The binder covered a helical surface on an LprI family lysozyme inhibitor from Photobacterium kishitanii, where exposed leucine, isoleucine and tyrosine side chains lay among charged and polar ones. No affinity measurements support this account: structures and outcomes alike are predictions.

Target sequence: MSKVYLFFLLLICFKSIASNNPCDTENGGVIAGYNCVNNKIIIAEKKLDKSYKEALLRINDESPKLITEFNFAQKEWRKYKDAECDFIGKSATDSPWQGVQIKECQLNMILLRAKYIDSVYFG

Starting binder, 92 residues: SSLSKKELKELFDKFRKALSKAANTLDFSGVKEDIAAAKLLFSKNKGSISKKEVDEILDAIDDALDKARQSGDVAAAAILQQALADVRKEFD

Predicted starting complex, target first:
Amino acid sequence: MSKVYLFFLLLICFKSIASNNPCDTENGGVIAGYNCVNNKIIIAEKKLDKSYKEALLRINDESPKLITEFNFAQKEWRKYKDAECDFIGKSATDSPWQGVQIKECQLNMILLRAKYIDSVYFG
Amino acid sequence: SSLSKKELKELFDKFRKALSKAANTLDFSGVKEDIAAAKLLFSKNKGSISKKEVDEILDAIDDALDKARQSGDVAAAAILQQALADVRKEFD
């Protein structure tokens, strides 16, 4: 019984790690990678800003007293994002690519946050 | 579910105080979210907001803008400058 559970846990661990760097260019180097991911972050931040503002409208329609609590949650999520991605980048490498990996983590978290906010039900 | 005038003032005061705290601590990491929420409250409750309350938030934005510029936080300064212009235009 325990060997079967250990086997499934190992399969889950091995399957879930996917290294995908959409800004990883064969000859671009660290500066090109950093600039590429920063440009994508600018676009993703605009998407998150739109999602946040549209959610404020839904909250205002349903439970306007909760606007401050949603605002607080978003600000705390930003702090969490920065701390988590700093840890992820530092744990992954000591190389000049550390900064790129931090930014890639941030990009992914921004996109996931925007998707989550777009789906949140108020009411 | 609507806000009473007292509840609206309390929410408005919370965002004004958040801007003042950002200015006093030079931590503008949440300023985009604070401005978005405050602008929504202004836009949706324009007829219930006094001139005094408008002046108070303008003062808070202006002070935060000055502090963001002094600290070199270009992104926060851009957000705050636009917010100042938008609030002035809405209540001009």

The binder's first helix lay along the target's Lys65 and Thr68, while its second reached the nonpolar Leu56, Leu57 and Ile67 and the basic Lys75 and Arg78. Each step mutated the template, meaning the best design so far, which began as the starting binder. Mutated residues always belong to the binder, and the partners they touch to the target.

The first step combined Thr25 to Pro, away from the interface, with Lys44 to Ala, where lysine grazed Leu57 and Asn60. The result was a predicted loss. Ala44 only brushed Asn60, and the binder's Glu33 lost a backbone hydrogen bond with Asn71. Proline may have strained the first helix.

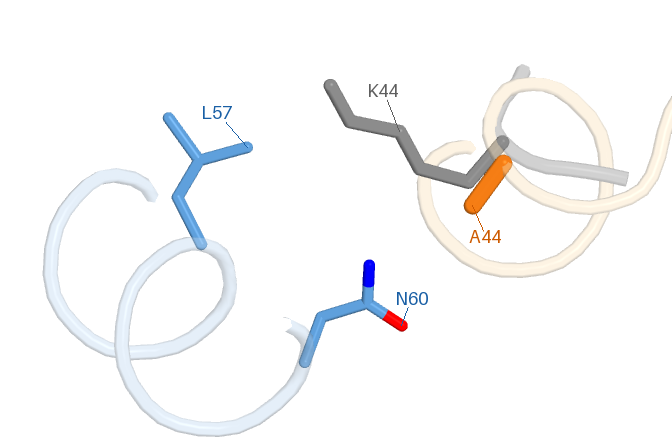
Lys44 to Ala near Leu57 and Asn60, with the old side chain gray, the new one orange and target residues blue. Here and below, any dashes link polar atoms that lie close in one sampled model; the discussion ignores those that don't recur across predictions.

Next came Glu33 to His and Leu40 to Tyr, both in the second helix. Glutamate had touched Tyr52 and Gln74 and formed a salt bridge with Arg78; leucine had rested against Leu56, Leu57 and Asn60. The pair was predicted to be severely damaging, leaving no reliable binding pose. Losing the charge pair or crowding the leucine's site could each be responsible.

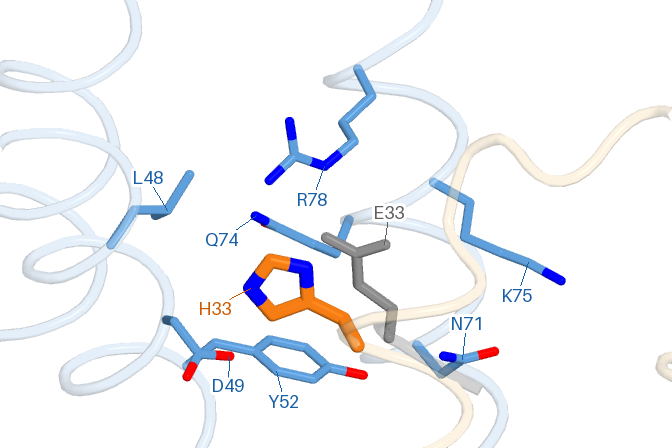
Glu33 to His, overlaid on the template's pose, near Tyr52, Gln74 and Arg78.

Ser1 to Met, Lys14 to Pro and Phe15 to Tyr followed. Serine had skimmed Glu62 and Pro64, lysine had touched Thr68, and phenylalanine had covered Ile67, Thr68 and Asn71. The trio was predicted to be tolerated. Pro14 still met Thr68, and Tyr15 hydrogen-bonded to it, perhaps offsetting contacts lost by the binder's Leu3, Glu7 and Leu11.

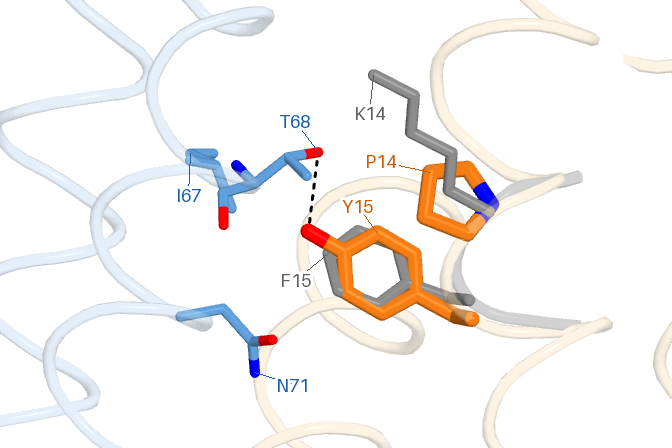
Phe15 to Tyr and Lys14 to Pro beside Ile67, Thr68 and Asn71.

The same neighbors of Thr68 then changed differently, Lys14 to Met and Phe15 to Leu. This variant underperformed badly in silico and could not be placed with confidence. Branched leucine might fit poorly where the flat ring had lain, though its effect was not separated from methionine's.

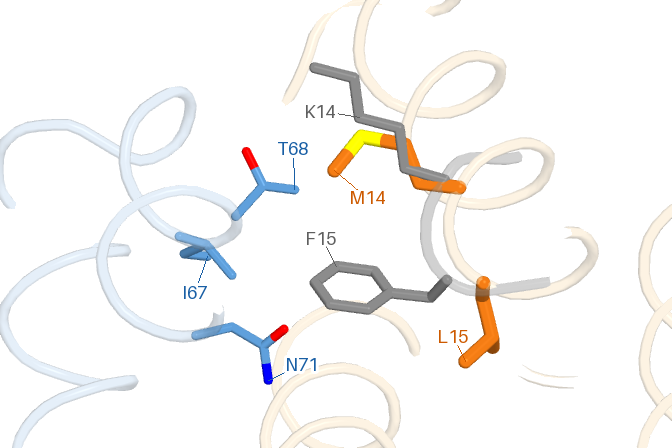
Lys14 to Met and Phe15 to Leu, overlaid on the template's pose, near Ile67, Thr68 and Asn71.

Another step joined Lys14 to Gln, Glu33 to Gln and Leu40 to Phe, at positions facing Thr68, Arg78 and Leu56 respectively. A large predicted loss followed, with no dependable pose. Glutamine resembles glutamate but lacks its charge, making the missing salt bridge one plausible cause.

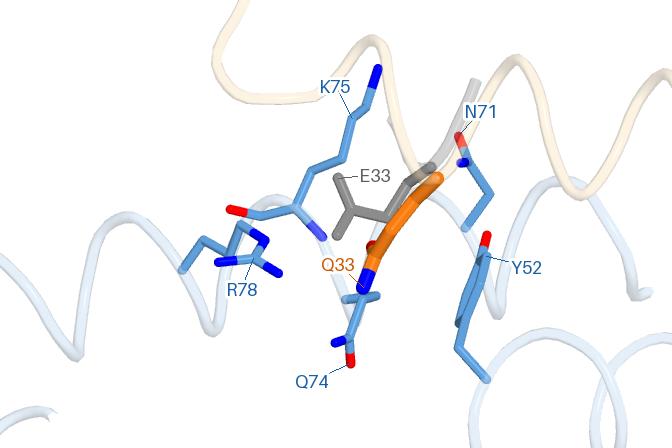
Glu33 to Gln, overlaid on the template's pose, near Tyr52, Gln74 and Arg78.

Glu7 to Lys, Glu33 to His and Ala37 to Ser replaced the salt-bridge partners of Lys65 and Arg78 and a methyl group touching Leu56. They were predicted to be highly damaging, and the binder's position became uncertain. Removing acids and adding a lysine probably suited these basic residues poorly.

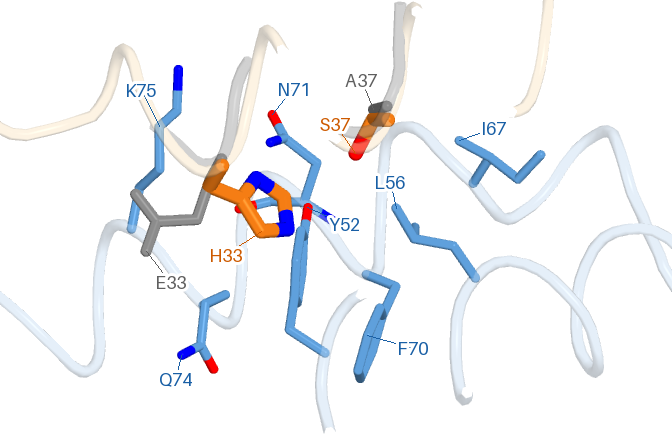
Glu33 to His and Ala37 to Ser, overlaid on the template's pose, near Tyr52, Leu56 and Asn71.

Leu3 to Met and Leu11 to His altered a loop residue lying against Pro64 and Lys65 and a helical one against Thr68. The variant underperformed in silico. Met3 kept only Pro64, while His11 hydrogen-bonded to Thr68 and the backbone of Lys65. Such bonds must compete with water and may not have repaid the lost leucine contacts.

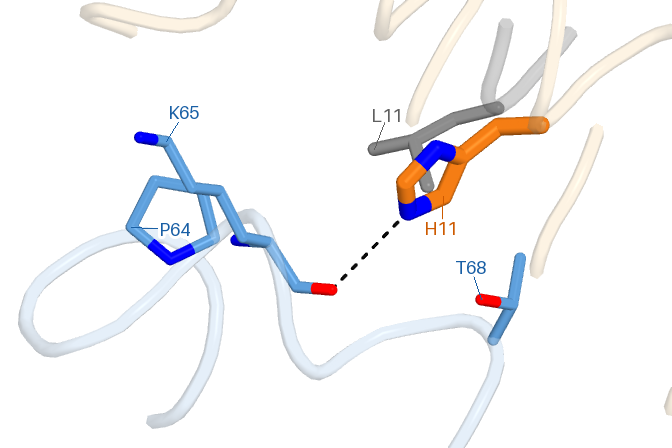
Leu11 to His beside Pro64, Lys65 and Thr68.

In the loop before the second helix came Leu26 to Gly, which had no lasting partner, and Ser29 to Leu, where serine just reached Arg78. This brought a predicted gain, and the variant became the template. Leu29 lay against Arg78 and Lys79, whose long hydrocarbon stems can accommodate a nonpolar neighbor. That contact likely helped, although Gly26 may also have relaxed the loop.

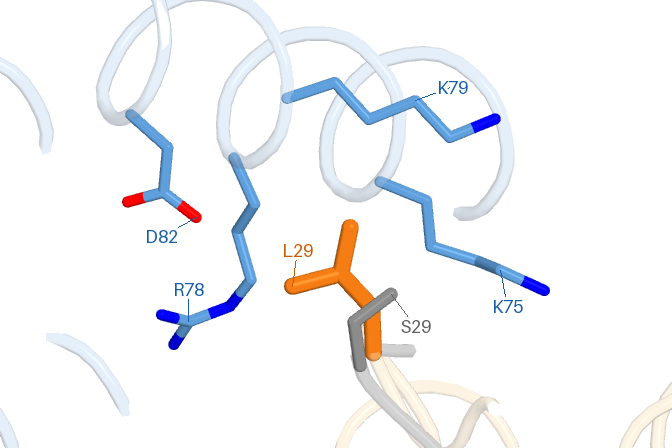
Ser29 to Leu among Lys75, Arg78, Lys79 and Asp82.

Gly30 to Lys and Lys32 to Arg came next. Glycine had sat close to Lys75 and Arg78, while lysine had formed salt bridges with Glu45 and Asp49. The predicted loss was large, and no trustworthy pose emerged. Arginine preserved the charge, so suspicion fell more on Lys30, which brought bulk and positive charge toward basic residues.

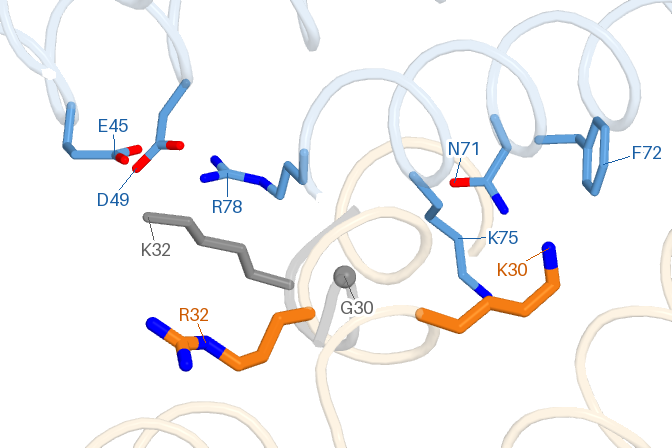
Lys32 to Arg and Gly30 to Lys, overlaid on the template's pose, near Glu45, Asp49, Lys75 and Arg78.

Lys32 to Glu reversed the charge facing Glu45 and Asp49, accompanied by Leu40 to Phe at the Leu56 patch and Gly72 to Lys outside the interface. The combination was predicted to be damaging. Glu32 lost the salt bridges and sat near Asp49, probably repelling it. Phe40 kept leucine's partners and added Ile67, so a ring could apparently fit there.

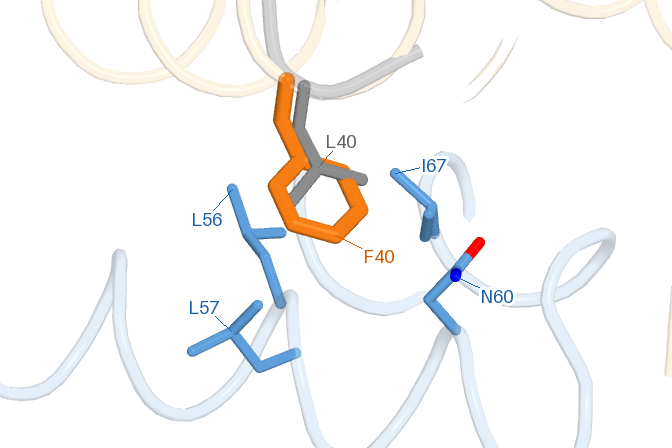
Leu40 to Phe against Leu56, Leu57, Asn60 and Ile67.

Ala36 to Val enlarged a residue touching Tyr52 and Lys53, alongside Gly26 to Asp and Ala77 to Leu, neither with a steady partner. The design underperformed sharply in silico. Val36 retained its neighbors, but the binder shifted and its Phe15 left Ile67. Valine may have been too bulky, or Asp26 may have reshaped the loop.

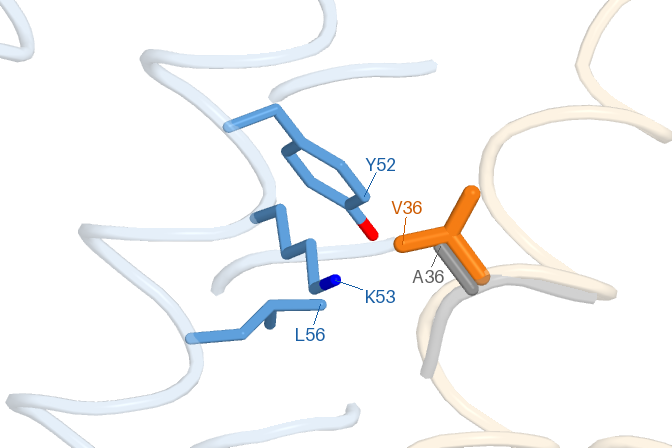
Ala36 to Val near Tyr52, Lys53 and Leu56.

Glu7 to Gln, Glu33 to Arg and Asp34 to Ala removed the acids paired with Lys65, Arg78 and Lys75; aspartate had also hydrogen-bonded to Asn71. The outcome was a heavy predicted loss without a credible pose. The basic surface presumably missed its counter-charges, and Arg33 could have repelled the target's Arg78.

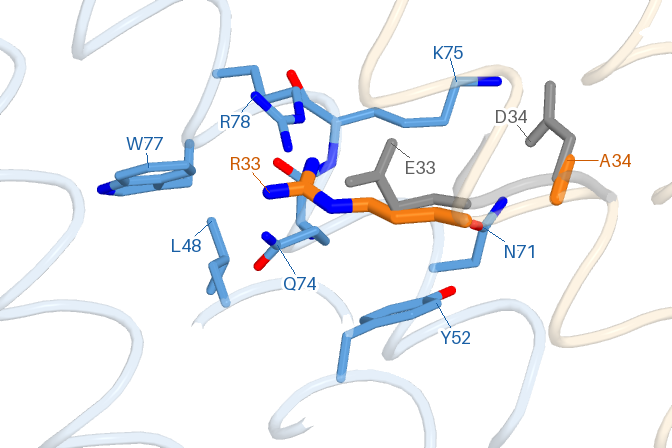
Glu33 to Arg and Asp34 to Ala, overlaid on the template's pose, near Asn71, Lys75 and Arg78.

Back in the first helix, Glu7 to Ile replaced the partner of Lys65, and Phe15 to Arg the ring over Ile67, Thr68 and Asn71. These were predicted to be very damaging, with the binding arrangement unresolved. Isoleucine cannot form a salt bridge, and arginine's charge may have been unwelcome beside Ile67.

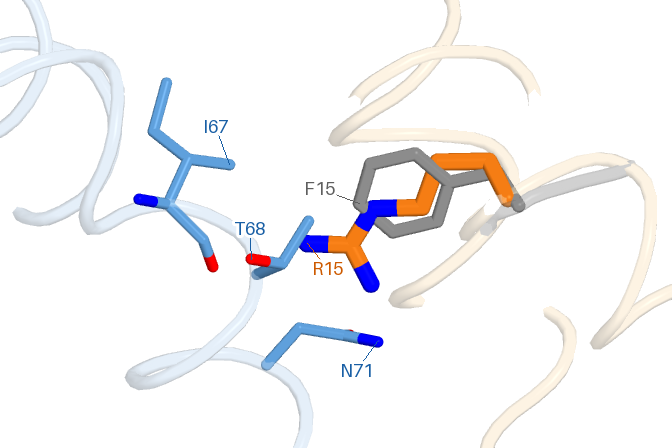
Phe15 to Arg, overlaid on the template's pose, near Ile67, Thr68 and Asn71.

Phe15 to Met changed that ring again, together with Glu10 to Asp and Ala22 to Ser, which lacked steady target contacts. This variant outperformed the template in silico and replaced it. Met15 touched only Thr68, while the binder's Ser1 settled against Pro64. The contacts do not readily explain the gain, and no single mutation can take credit.

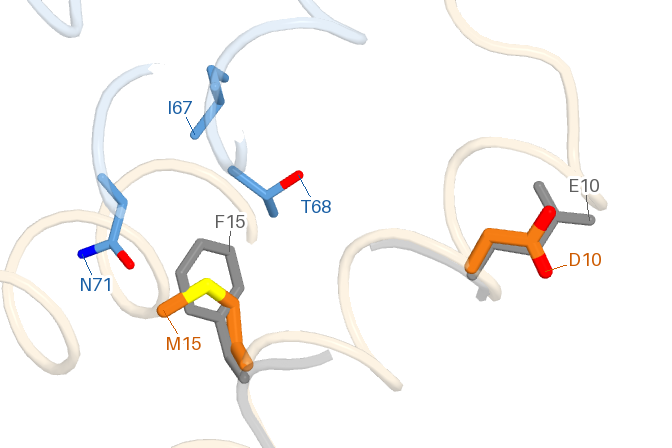
Phe15 to Met and Glu10 to Asp, with the target's Ile67, Thr68 and Asn71.

Leu65 to Phe, Ala76 to Gly and Ala77 to Leu altered the third and fourth helices, away from the target. They were predicted to be tolerated but were not kept. The new residues made no contacts, and indirect changes perhaps cancelled out: the binder's Ser22 gained a hydrogen bond to Lys75, while its Lys32 lost Glu45.

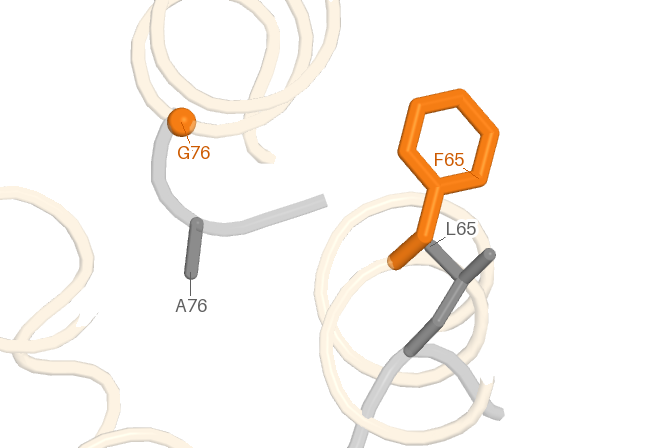
Leu65 to Phe and Ala76 to Gly, with no target residue close enough to draw.

Leu3 to Tyr and Leu40 to Ala then changed the side chains against Pro64 and Lys65 and against Leu56, Leu57 and Asn60. A steep predicted loss resulted, and the binder could not be reliably positioned. Alanine probably left the nonpolar patch uncovered, though Tyr3 may have contributed.

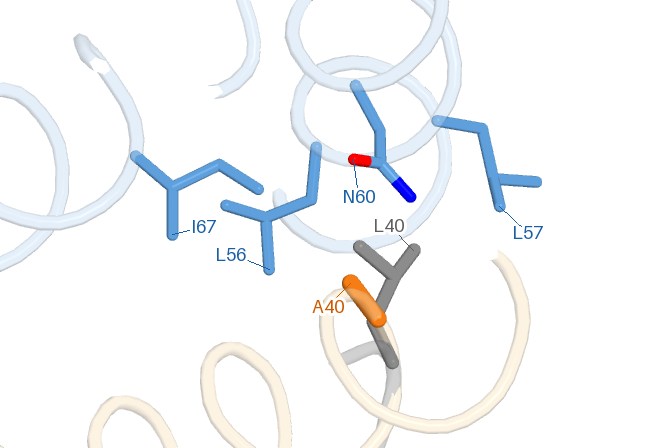
Leu40 to Ala, overlaid on the template's pose, near Leu56, Leu57, Asn60 and Ile67.

Lys17 to Glu and Glu53 to Asp involved residues with no lasting target contact. The pair was neutral in silico, so the template stood. Both stayed clear of the target, which likely explains the indifference, and the binder's Ser1 merely traded Pro64 for a hydrogen bond to the backbone of Glu62.

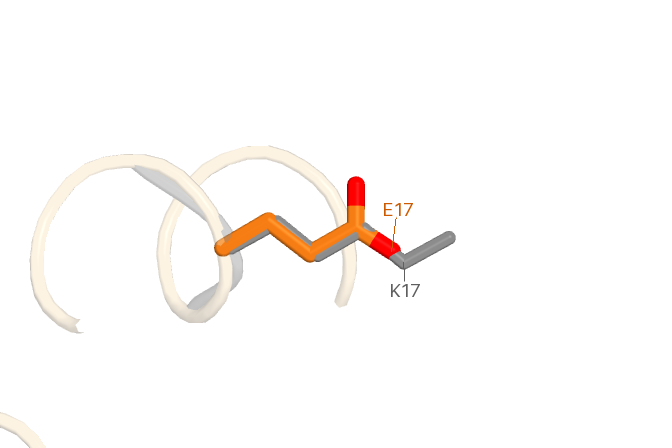
Lys17 to Glu, with no target residue within drawing range.

The best design overall carried Leu26 to Gly, Ser29 to Leu, Glu10 to Asp, Phe15 to Met and Ala22 to Ser. It showed a large predicted gain over the start, with a confidently modelled interface.

Final binder: SSLSKKELKDLFDKMRKALSKSANTGDFLGVKEDIAAAKLLFSKNKGSISKKEVDEILDAIDDALDKARQSGDVAAAAILQQALADVRKEFD

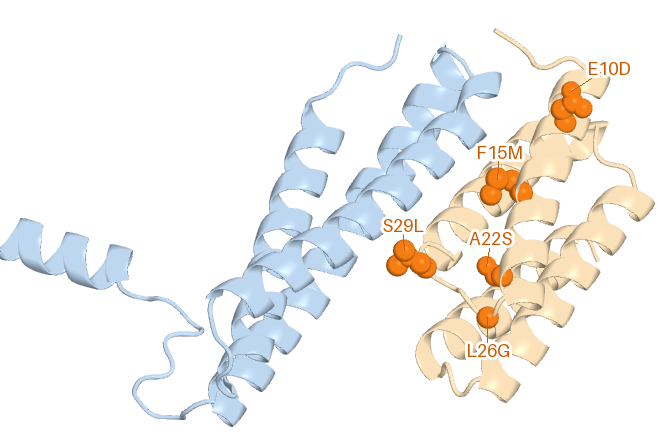
The final complex, with the target pale blue, the binder pale orange and side chains that differ from the start as orange spheres.

For this target, the predictions favored acids at binder positions 7, 33 and 34, facing Lys65, Arg78 and Lys75, and lysine at 32, facing Glu45 and Asp49. They favored leucine at 40 over Leu56 and Leu57, at 29 against Arg78 and Lys79, and at 3 and 11 along Pro64, Lys65 and Thr68. Small alanines remained at 36 and 37, and position 15 accepted methionine, phenylalanine or tyrosine beside Thr68.

The changes to avoid were removing those acids, placing like charges opposite each other, shrinking position 40, enlarging 30 or 36, and putting leucine or arginine at 15. Because mutations always came in groups, each preference remained an inference from the predicted outcomes.